Designing a minibinder against a RICIN domain-containing protein

The target is a RICIN domain-containing protein from Streptomycetaceae.

Target sequence: MLKTGKIALAFAAGLLASAFAATAPTASAAPAADFAVVKSVEYGSYLHPEPDRSVVLGDPHEWVFTRTPSGAYMIRTSNLPGAPCLTSEGDGQPVVVAVCRRPGVGGQYWRLTHTDPDQSNPVLIESADYPDEVLEAHGTGTMVTLESKTNHTDQQWEVSGPEED

Starting binder sequence: METFEEELYKLFDNTAEQLKQAKGNPAAGREITKEFLRQSGELMARPGTADGEPLLRELQKEIFEVRRANQ

The two are predicted to dock like this:
């Protein structure tokens, strides 16, 4: 009766319970290890890094979201060599994954902006380096790009832990 | 009975020509490129196109080079 993937998700929660005695504020424990899939609202497929470093809509991929002191995230791959970071290469360009760089070296910091302040999803995934530019989907199998904000669902994403079903 | 690959190459060639005609107009180039991504994605969504994914990726990368050359 064990559901694959789901045990992996509950594993982290269970470990937190078993470490209850160490519940004192450990600033390093929490969101630094958050795994999430990123689903396009418009197309229902997922942000997915390819072996050639392109980023497309495809099968689910567990990204690692690491919050920085500024509140922006670095968003790393979980199963590519070097765990490269989601990277913008400029206004109107496709996003890629590339070697993660220190803050201020550009293109690898993202803010999640709620489309409805009362709900956790959907979000815009906005570049911290290119103001008012967000991830935009164009269809399953296609490259994801950085584009000026619109009111369209092709810029809306559901960021959540790995899904059942 | 046009194949996915034949349709994709035709779409690419037409898009590349549109980008050339829009030389010096970055806003138009962005819209032309986005339309290529959308239309090529629609072609890919049709049944029986899975073998065409490497070509799709290659041409999507190439269209950005064409746009850059015409900015």
């Amino acid at each position: 009766m064990l559901k694959t993937g789901k045990i992996a998700l509950a594993f982290a929660a269970g470990l937190l319970a078993s470490a209850f005695a160490a519940t004192a504020p450990t600033a390093s424990a929490a969101p630094a290890a958050d795994f999430a899939v990123v689903k396009s609202v418009e197309y229902g497929s997922y942000l997915h890094p390819e072996p050639d470093r392109s980023v497309v809509l495809g099968d689910p991929h567990e990204w690692v979201f690491t919050r920085t002191p500024s509140g922006a995230y670095m968003i790393r791959t979980s199963n590519l060599p070097g765990a490269p970071c989601l990277t913008s290469e400029g206004d109107g360009q496709p996003v890629v994954v590339a070697v993660c760089r220190r803050p201020g070296v550009g293109g690898q910091y993202w803010r999640l902006t709620h489309t409805d302040p009362d709900q956790s999803n959907p979000v815009l995934i906005e570049s911290a380096d290119y103001p008012d530019e967000v991830l935009e989907a164009h269809g399953t199998g296609t490259m994801v790009t950085l584009e000026s904000k619109t009111n369209h669902t092709d810029q809306q994403w559901e960021v959540s832990g790995p899904e059942e079903d | 009975m046009e194949t996915f690959e034949e349709e994709l190459y035709k779409l690419f060639d037409n898009t590349a020509e549109q980008l050339k005609q829009a030389k010096g107009n970055p806003a138009a180039g962005r819209e032309i490129t986005k339309e290529f991504l959308r239309q090529s994605g629609e072609l890919m969504a049709r049944p029986g196109t899975a073998d065409g994914e490497p070509l799709l990726r290659e041409l999507q990368k190439e269209i950005f080079e064409v746009r850059r050359a015409n900015q």

Every structure here is modelled, and every binding outcome is a prediction drawn from it rather than a measurement.

The first design changes the binder's arginine 30 to glutamate, leucine 37 to lysine, arginine 38 to leucine and glutamine 60 to valine. In helix 2, Arg30 forms salt bridges with target Asp91, Glu133 and Glu147, while Leu37 contacts target His138 and Arg38 grazes it. In helix 3, Gln60 hydrogen-bonds to the target's Met143 backbone. The prediction is a major setback from the starting binder, which remains the reference. No reliable pose emerges, and placing a glutamate among acids is one plausible cause.

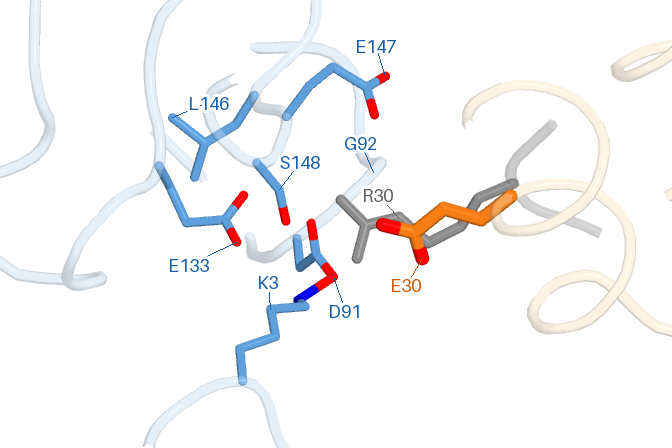
Arginine 30 to glutamate near target Asp91, Glu133 and Glu147, with the old side chain gray, the new one orange and target residues blue. In every panel, a dashed line is a polar contact in that particular model; the discussion ignores those that don't recur across predictions.

Next come leucine 37 to serine, arginine 38 to glutamine, phenylalanine 64 to tryptophan and arginine 67 to serine. The first pair sits by target His138. In helix 3, Phe64 rests on target Pro94 and Thr145, and Arg67 hydrogen-bonds to the target's Gly92 backbone. This binder likely ranks far below the reference. Its placement is uncertain; serine may be too small at 37, or tryptophan too bulky at 64.

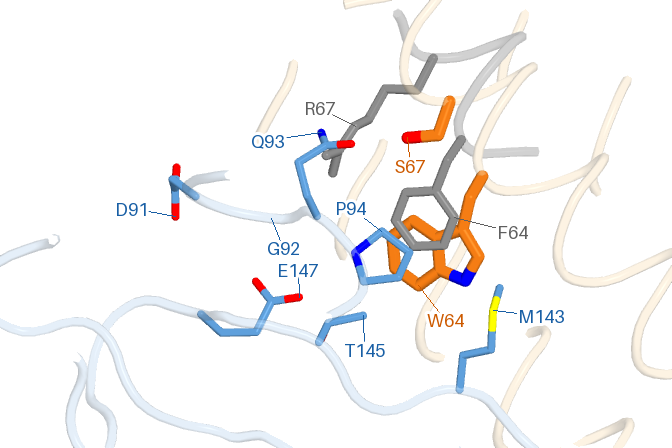
Phenylalanine 64 to tryptophan and arginine 67 to serine near target Gly92, Pro94 and Thr145.

Another design combines lysine 34 to tyrosine, arginine 57 to glycine and lysine 61 to glutamate. Lys34 pairs with target Glu136, Arg57 lies against target Val56 and Met143, and Lys61 pairs with target Asp52. Predicted binding is sharply reduced. The model finds no convincing pose, perhaps because the acidic surface loses its positive partners and glycine weakens helix 3.

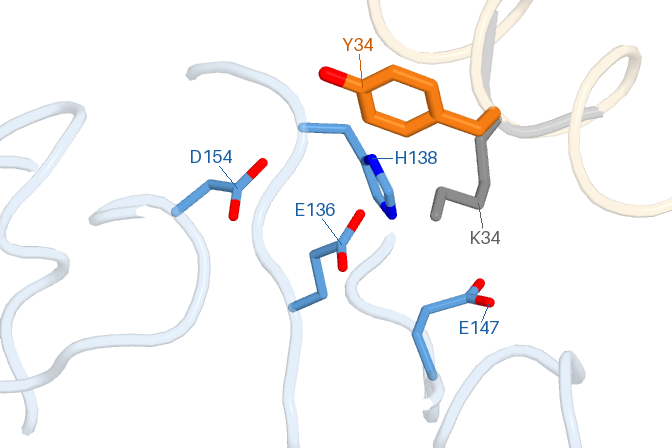
Lysine 34 to tyrosine, overlaid on the reference pose, near target Glu136, His138 and Glu147.

Now take arginine 57 to leucine, leucine 59 to lysine and arginine 67 to glutamine. Arg57 and Arg67 hydrogen-bond to the backbone at target Gly141 and Gly92, respectively, and Leu59 has no lasting contact. The modelled association seems to improve, so this becomes the reference. Leu57 packs on target Ser54 and Met143, binder Phe64 also reaches that methionine, and binder Gln67 and Arg68 hydrogen-bond to target Gln93. Better nonpolar packing may contribute, though the replacements are not tested separately.

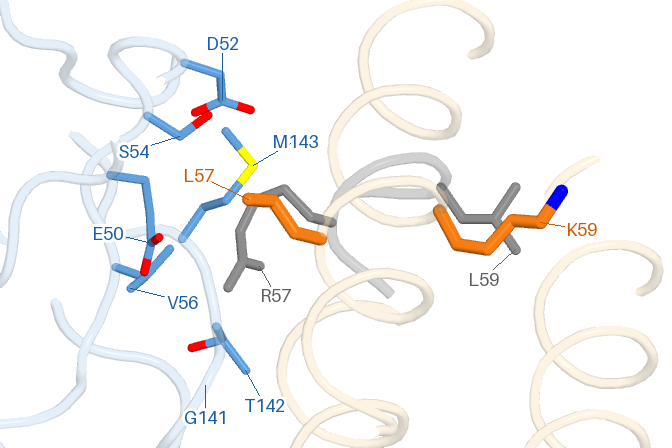
Arginine 57 to leucine and leucine 59 to lysine near target Ser54, Val56 and Met143.

The next design has arginine 30 to phenylalanine, lysine 34 to leucine, leucine 37 to lysine and glutamine 60 to isoleucine. Arg30 now only brushes target Asp91 and Gly92, while Lys34, Leu37 and Gln60 still engage target Glu136, His138 and Met143, respectively. Its predicted binding badly underperforms the reference. There is no dependable pose, possibly because nonpolar side chains cannot supply the salt bridge at 34 or the hydrogen bond at 60.

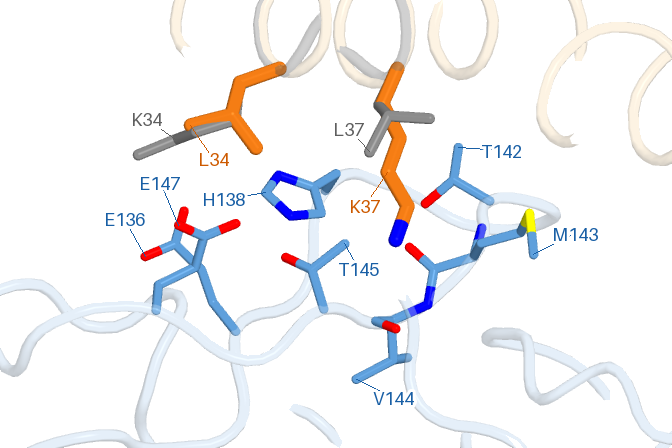
Leucine 37 to lysine and lysine 34 to leucine, overlaid on the reference pose, near target Glu136, His138 and Glu147.

Consider phenylalanine 64 to leucine with arginine 68 to tyrosine. Phe64 covers target Pro94, Met143 and Thr145, and Arg68 hydrogen-bonds to target Gln93. The computed result is a large setback. The binder has no clear placement; leucine may cover that patch less well than a flat ring, although the tyrosine could equally be responsible.

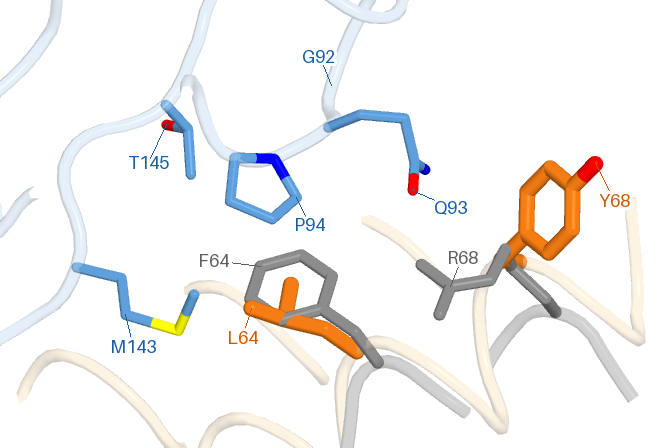
Phenylalanine 64 to leucine and arginine 68 to tyrosine, overlaid on the reference pose, near target Gln93, Pro94 and Met143.

The following replacements are aspartate 51 to proline, leucine 57 to arginine and lysine 59 to leucine. Only Leu57 has steady contacts, with target Ser54 and Met143. The binder is predicted to rank below the reference. Arg57 forms a salt bridge with target Glu50 and Phe64 gains target Gln93, but both leave target Met143, and binder Leu56 loses target Gly141. The new charge pair may not repay the lost packing.

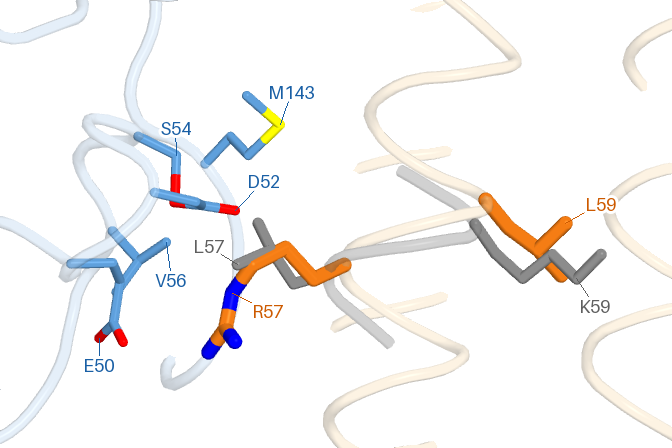
Leucine 57 to arginine and lysine 59 to leucine near target Glu50, Ser54 and Met143.

Then come glutamine 60 to tyrosine, lysine 61 to arginine and phenylalanine 64 to serine. All the old residues touch target Met143, with Gln60 bonding to its backbone and Lys61 also pairing with target Asp52. Binding is tentatively predicted to fall steeply. No trustworthy pose results, plausibly because so much of the packing around the methionine changes at once.

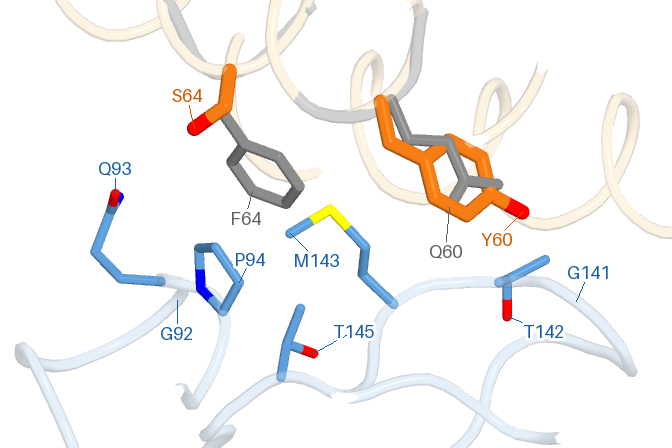
Glutamine 60 to tyrosine and phenylalanine 64 to serine, overlaid on the reference pose, near target Pro94, Thr142 and Met143.

Another design pairs leucine 57 to isoleucine with glutamine 67 to tyrosine. Leu57 rests on target Ser54 and Met143, and Gln67 hydrogen-bonds to target Gln93. The modelled association seems to deteriorate greatly. Ile57 shifts to target Glu50 and Val56, Tyr67 only skims target Gln93, and binder Glu53 comes close to the like charge of target Glu50. Lost packing, a lost hydrogen bond and repulsion could all contribute.

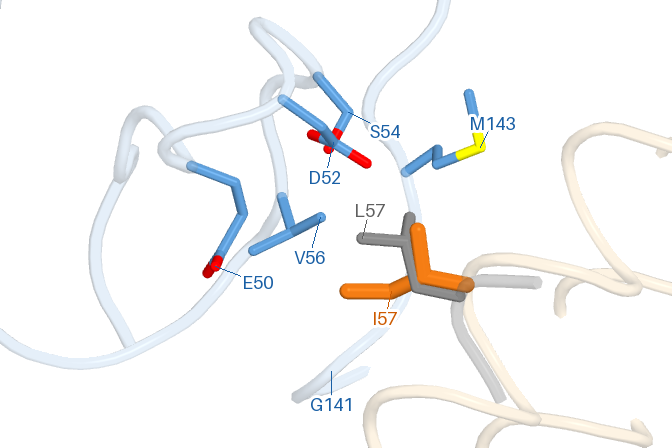
Leucine 57 to isoleucine near target Glu50, Val56 and Met143.

Next are arginine 30 to lysine, lysine 34 to proline, leucine 57 to glutamine and glutamine 67 to glutamate. Arg30 grazes target Asp91, while the others contact target Glu136, Met143 and Gln93, respectively. Predicted binding falls far short of the reference. The pose is unresolved, and proline is a natural suspect because it removes a salt bridge and tends to break helices.

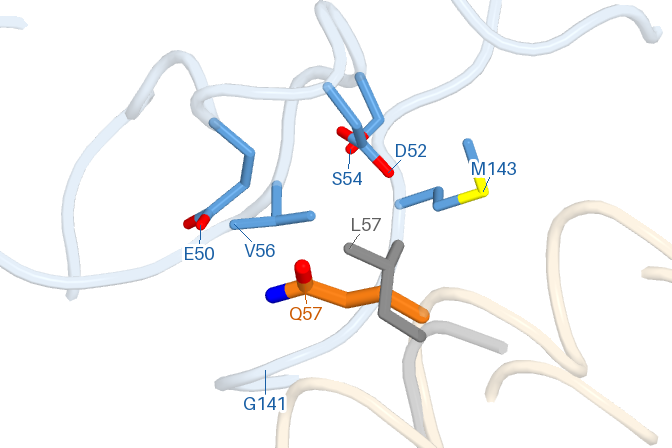
Leucine 57 to glutamine near target Ser54, Val56 and Met143.

Now take methionine 1 to histidine and lysine 34 to arginine. Met1 has no stable target contact, whereas Lys34 pairs with target Glu136 and leans on target His138 and Glu147. The prediction is an improvement, making this the reference. Arg34 keeps the salt bridge and the Glu147 packing, and His1 stays off the target. Arginine's broad charged group may suit these acids, but the contacts show no obvious gain.

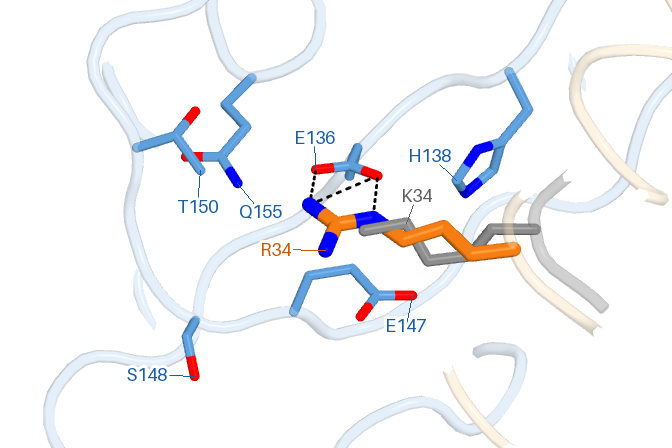
Lysine 34 to arginine near target Glu136, His138 and Glu147.

The next design makes leucine 37 to isoleucine, leucine 56 to tyrosine, glutamine 67 to lysine and arginine 68 to lysine. Leu37 touches target His138, Leu56 touches target Gly141, and the other two hydrogen-bond to target Gln93. It likely ranks far below the reference as a binder. With no credible pose, the cause is unclear, though both leucine sites may be sensitive to shape.

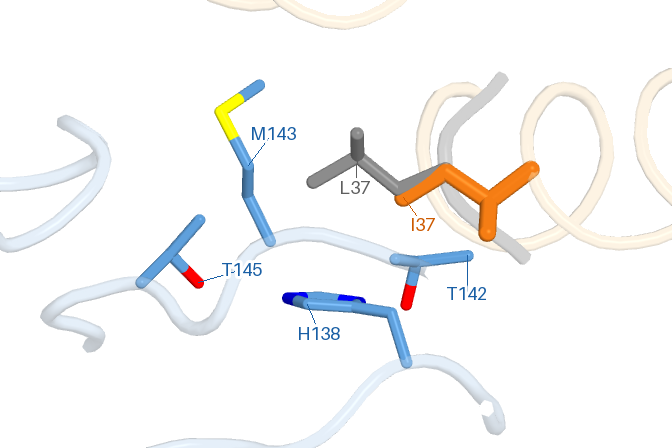
Leucine 37 to isoleucine near target His138, Thr142 and Met143.

Consider arginine 30 to lysine with serine 40 to alanine, both in helix 2. Arg30 here forms a salt bridge with target Asp91, and Ser40 has no persistent contact. Predicted binding is tentatively improved, and both replacements join the reference. Lys30 keeps the bridge and adds packing on target Gly92, while Ala40 grazes target Thr142. Binder Arg34 gains target His138, and binder Gln60 bonds to the target's Gly141 backbone. Lysine may fit more closely, and alanine may steady the helix.

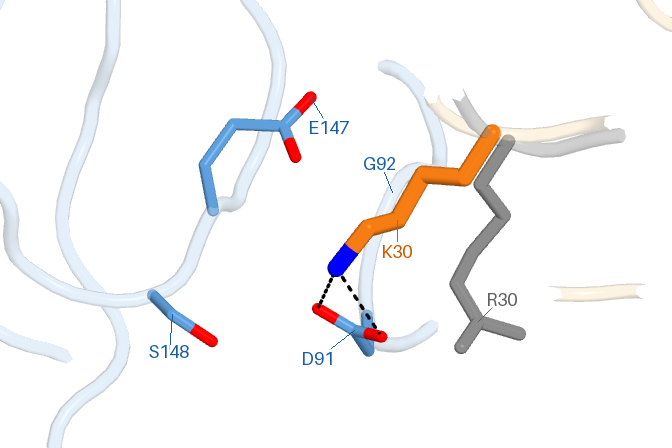
Arginine 30 to lysine near target Asp91, Gly92 and Glu147.

Then come leucine 37 to tyrosine and leucine 57 to isoleucine, at positions resting on target His138 and Met143, respectively. The computed association seems to deteriorate severely. No firm pose is found. Tyrosine may crowd the histidine, and isoleucine, which branches close to the backbone, may again fit poorly at 57.

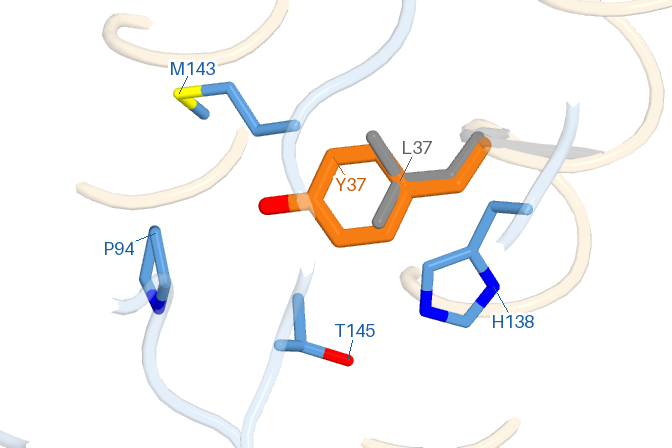
Leucine 37 to tyrosine near target His138, Met143 and Thr145.

Another design combines arginine 34 to isoleucine, glycine 41 to proline, phenylalanine 64 to methionine and arginine 68 to tyrosine. Arg34 bridges target Glu136 and Glu147, and Gly41 skims the target loop from His138 to Thr142. Phe64 and Arg68 engage target Pro94 and Gln93, respectively. Its predicted binding greatly underperforms the reference. The model cannot place it reliably, perhaps owing to the lost charge, the lost ring or a proline within helix 2.

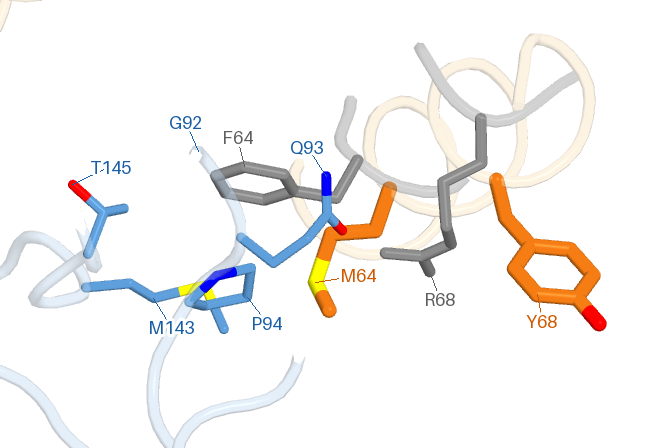
Phenylalanine 64 to methionine and arginine 68 to tyrosine, overlaid on the reference pose, near target Gln93, Pro94 and Met143.

Next are arginine 34 to leucine and leucine 57 to arginine. Arg34 pairs with target Glu136 and Glu147, and Leu57 lies on target Met143. The modelled outcome is a setback. Leu34 retains only packing on Glu147, Arg57 trades the methionine for salt bridges with target Glu50 and Asp52, and binder Lys30 loses target Gly92. This suggests that charge is more useful at 34 than at 57.

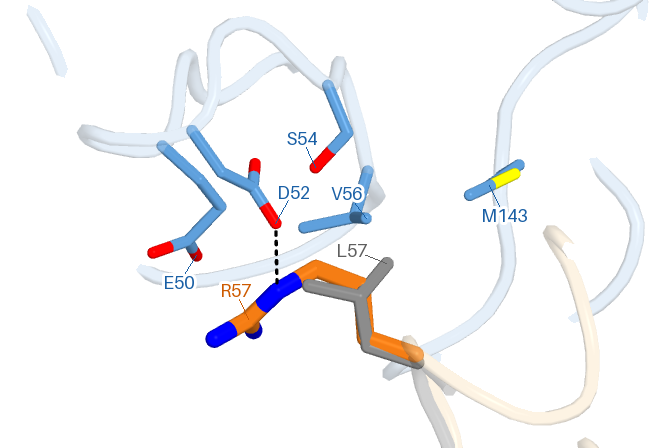
Leucine 57 to arginine near target Glu50, Asp52 and Met143.

Now take glutamate 7 to alanine, threonine 33 to valine, methionine 44 to phenylalanine and glutamate 53 to lysine. Met44, in helix 2, brushes target Thr140, and the rest have no regular contact. This binder is predicted to rank above the reference and takes its place. Phe44 packs on target Thr140 and Gly141, and Lys53, in helix 3, forms a salt bridge with target Glu50. Ala7 and Val33 remain off the target, and binder Arg68 loses some packing on target Gln93. The ring and the reversed charge are both plausible contributors.

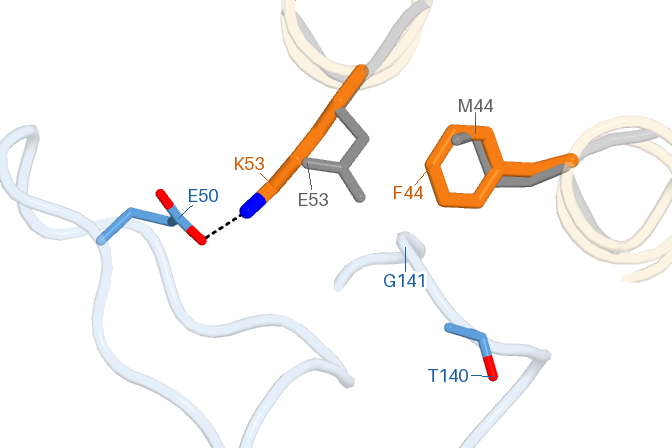
Methionine 44 to phenylalanine and glutamate 53 to lysine near target Glu50, Thr140 and Gly141.

The next design has lysine 30 to leucine, leucine 37 to glutamate, glycine 41 to leucine and lysine 53 to leucine. Lys30 pairs with target Asp91 and Glu147, and Lys53 with target Glu50. Leu37 touches target His138, and Gly41 grazes the target loop around Thr140. Predicted binding is much reduced. No secure pose appears, possibly because salt bridges are lost and leucine crowds the loop.

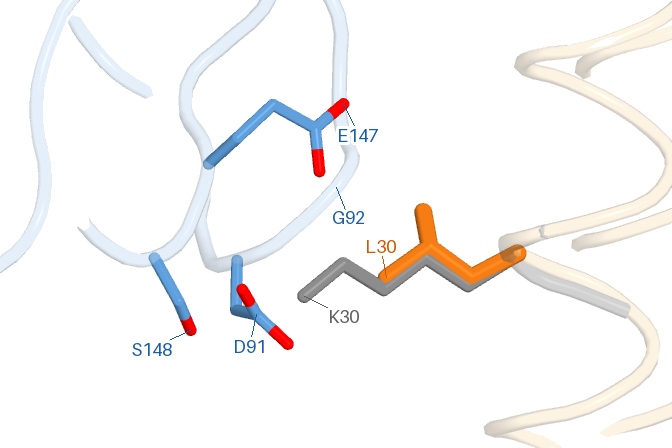
Lysine 30 to leucine, overlaid on the reference pose, near target Asp91, Gly92 and Glu147.

The best design overall carries His1, Ala7, Lys30, Val33, Arg34, Ala40, Phe44, Lys53, Leu57, Lys59 and Gln67 as its replacements. It has a confidently modelled interface and is predicted to bind far better than the starting binder.

Final binder sequence: HETFEEALYKLFDNTAEQLKQAKGNPAAGKEIVREFLRQAGELFARPGTADGKPLLLEKQKEIFEVQRANQ

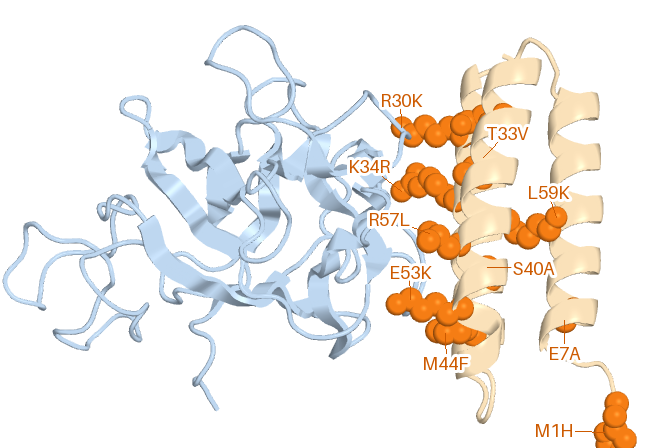
The whole final complex, with the target pale blue, the binder pale orange and side chains that differ from the start as orange spheres.

For this target, the predictions favor positive binder side chains facing its acids: Lys30 at target Asp91 and Glu147, Arg34 at Glu136 and Glu147, Lys53 at Glu50, and Lys61 at Asp52. They also favor nonpolar packing, with binder Leu37 on target His138, Phe44 and Leu56 against the Gly141 loop, Leu57 on Met143, and Phe64 across Pro94, Met143 and Thr145. Hydrogen bonds run from binder Gln60 to the target backbone at Gly141 and Met143, and from binder Gln67 and Arg68 to target Gln93.

The predictions disfavor removing those positive charges, putting proline or bulk at binder position 41, and replacing Leu37, Leu57, Gln60 or Phe64, even with similar residues. Because every design changes several positions together, these preferences are inferred from combinations.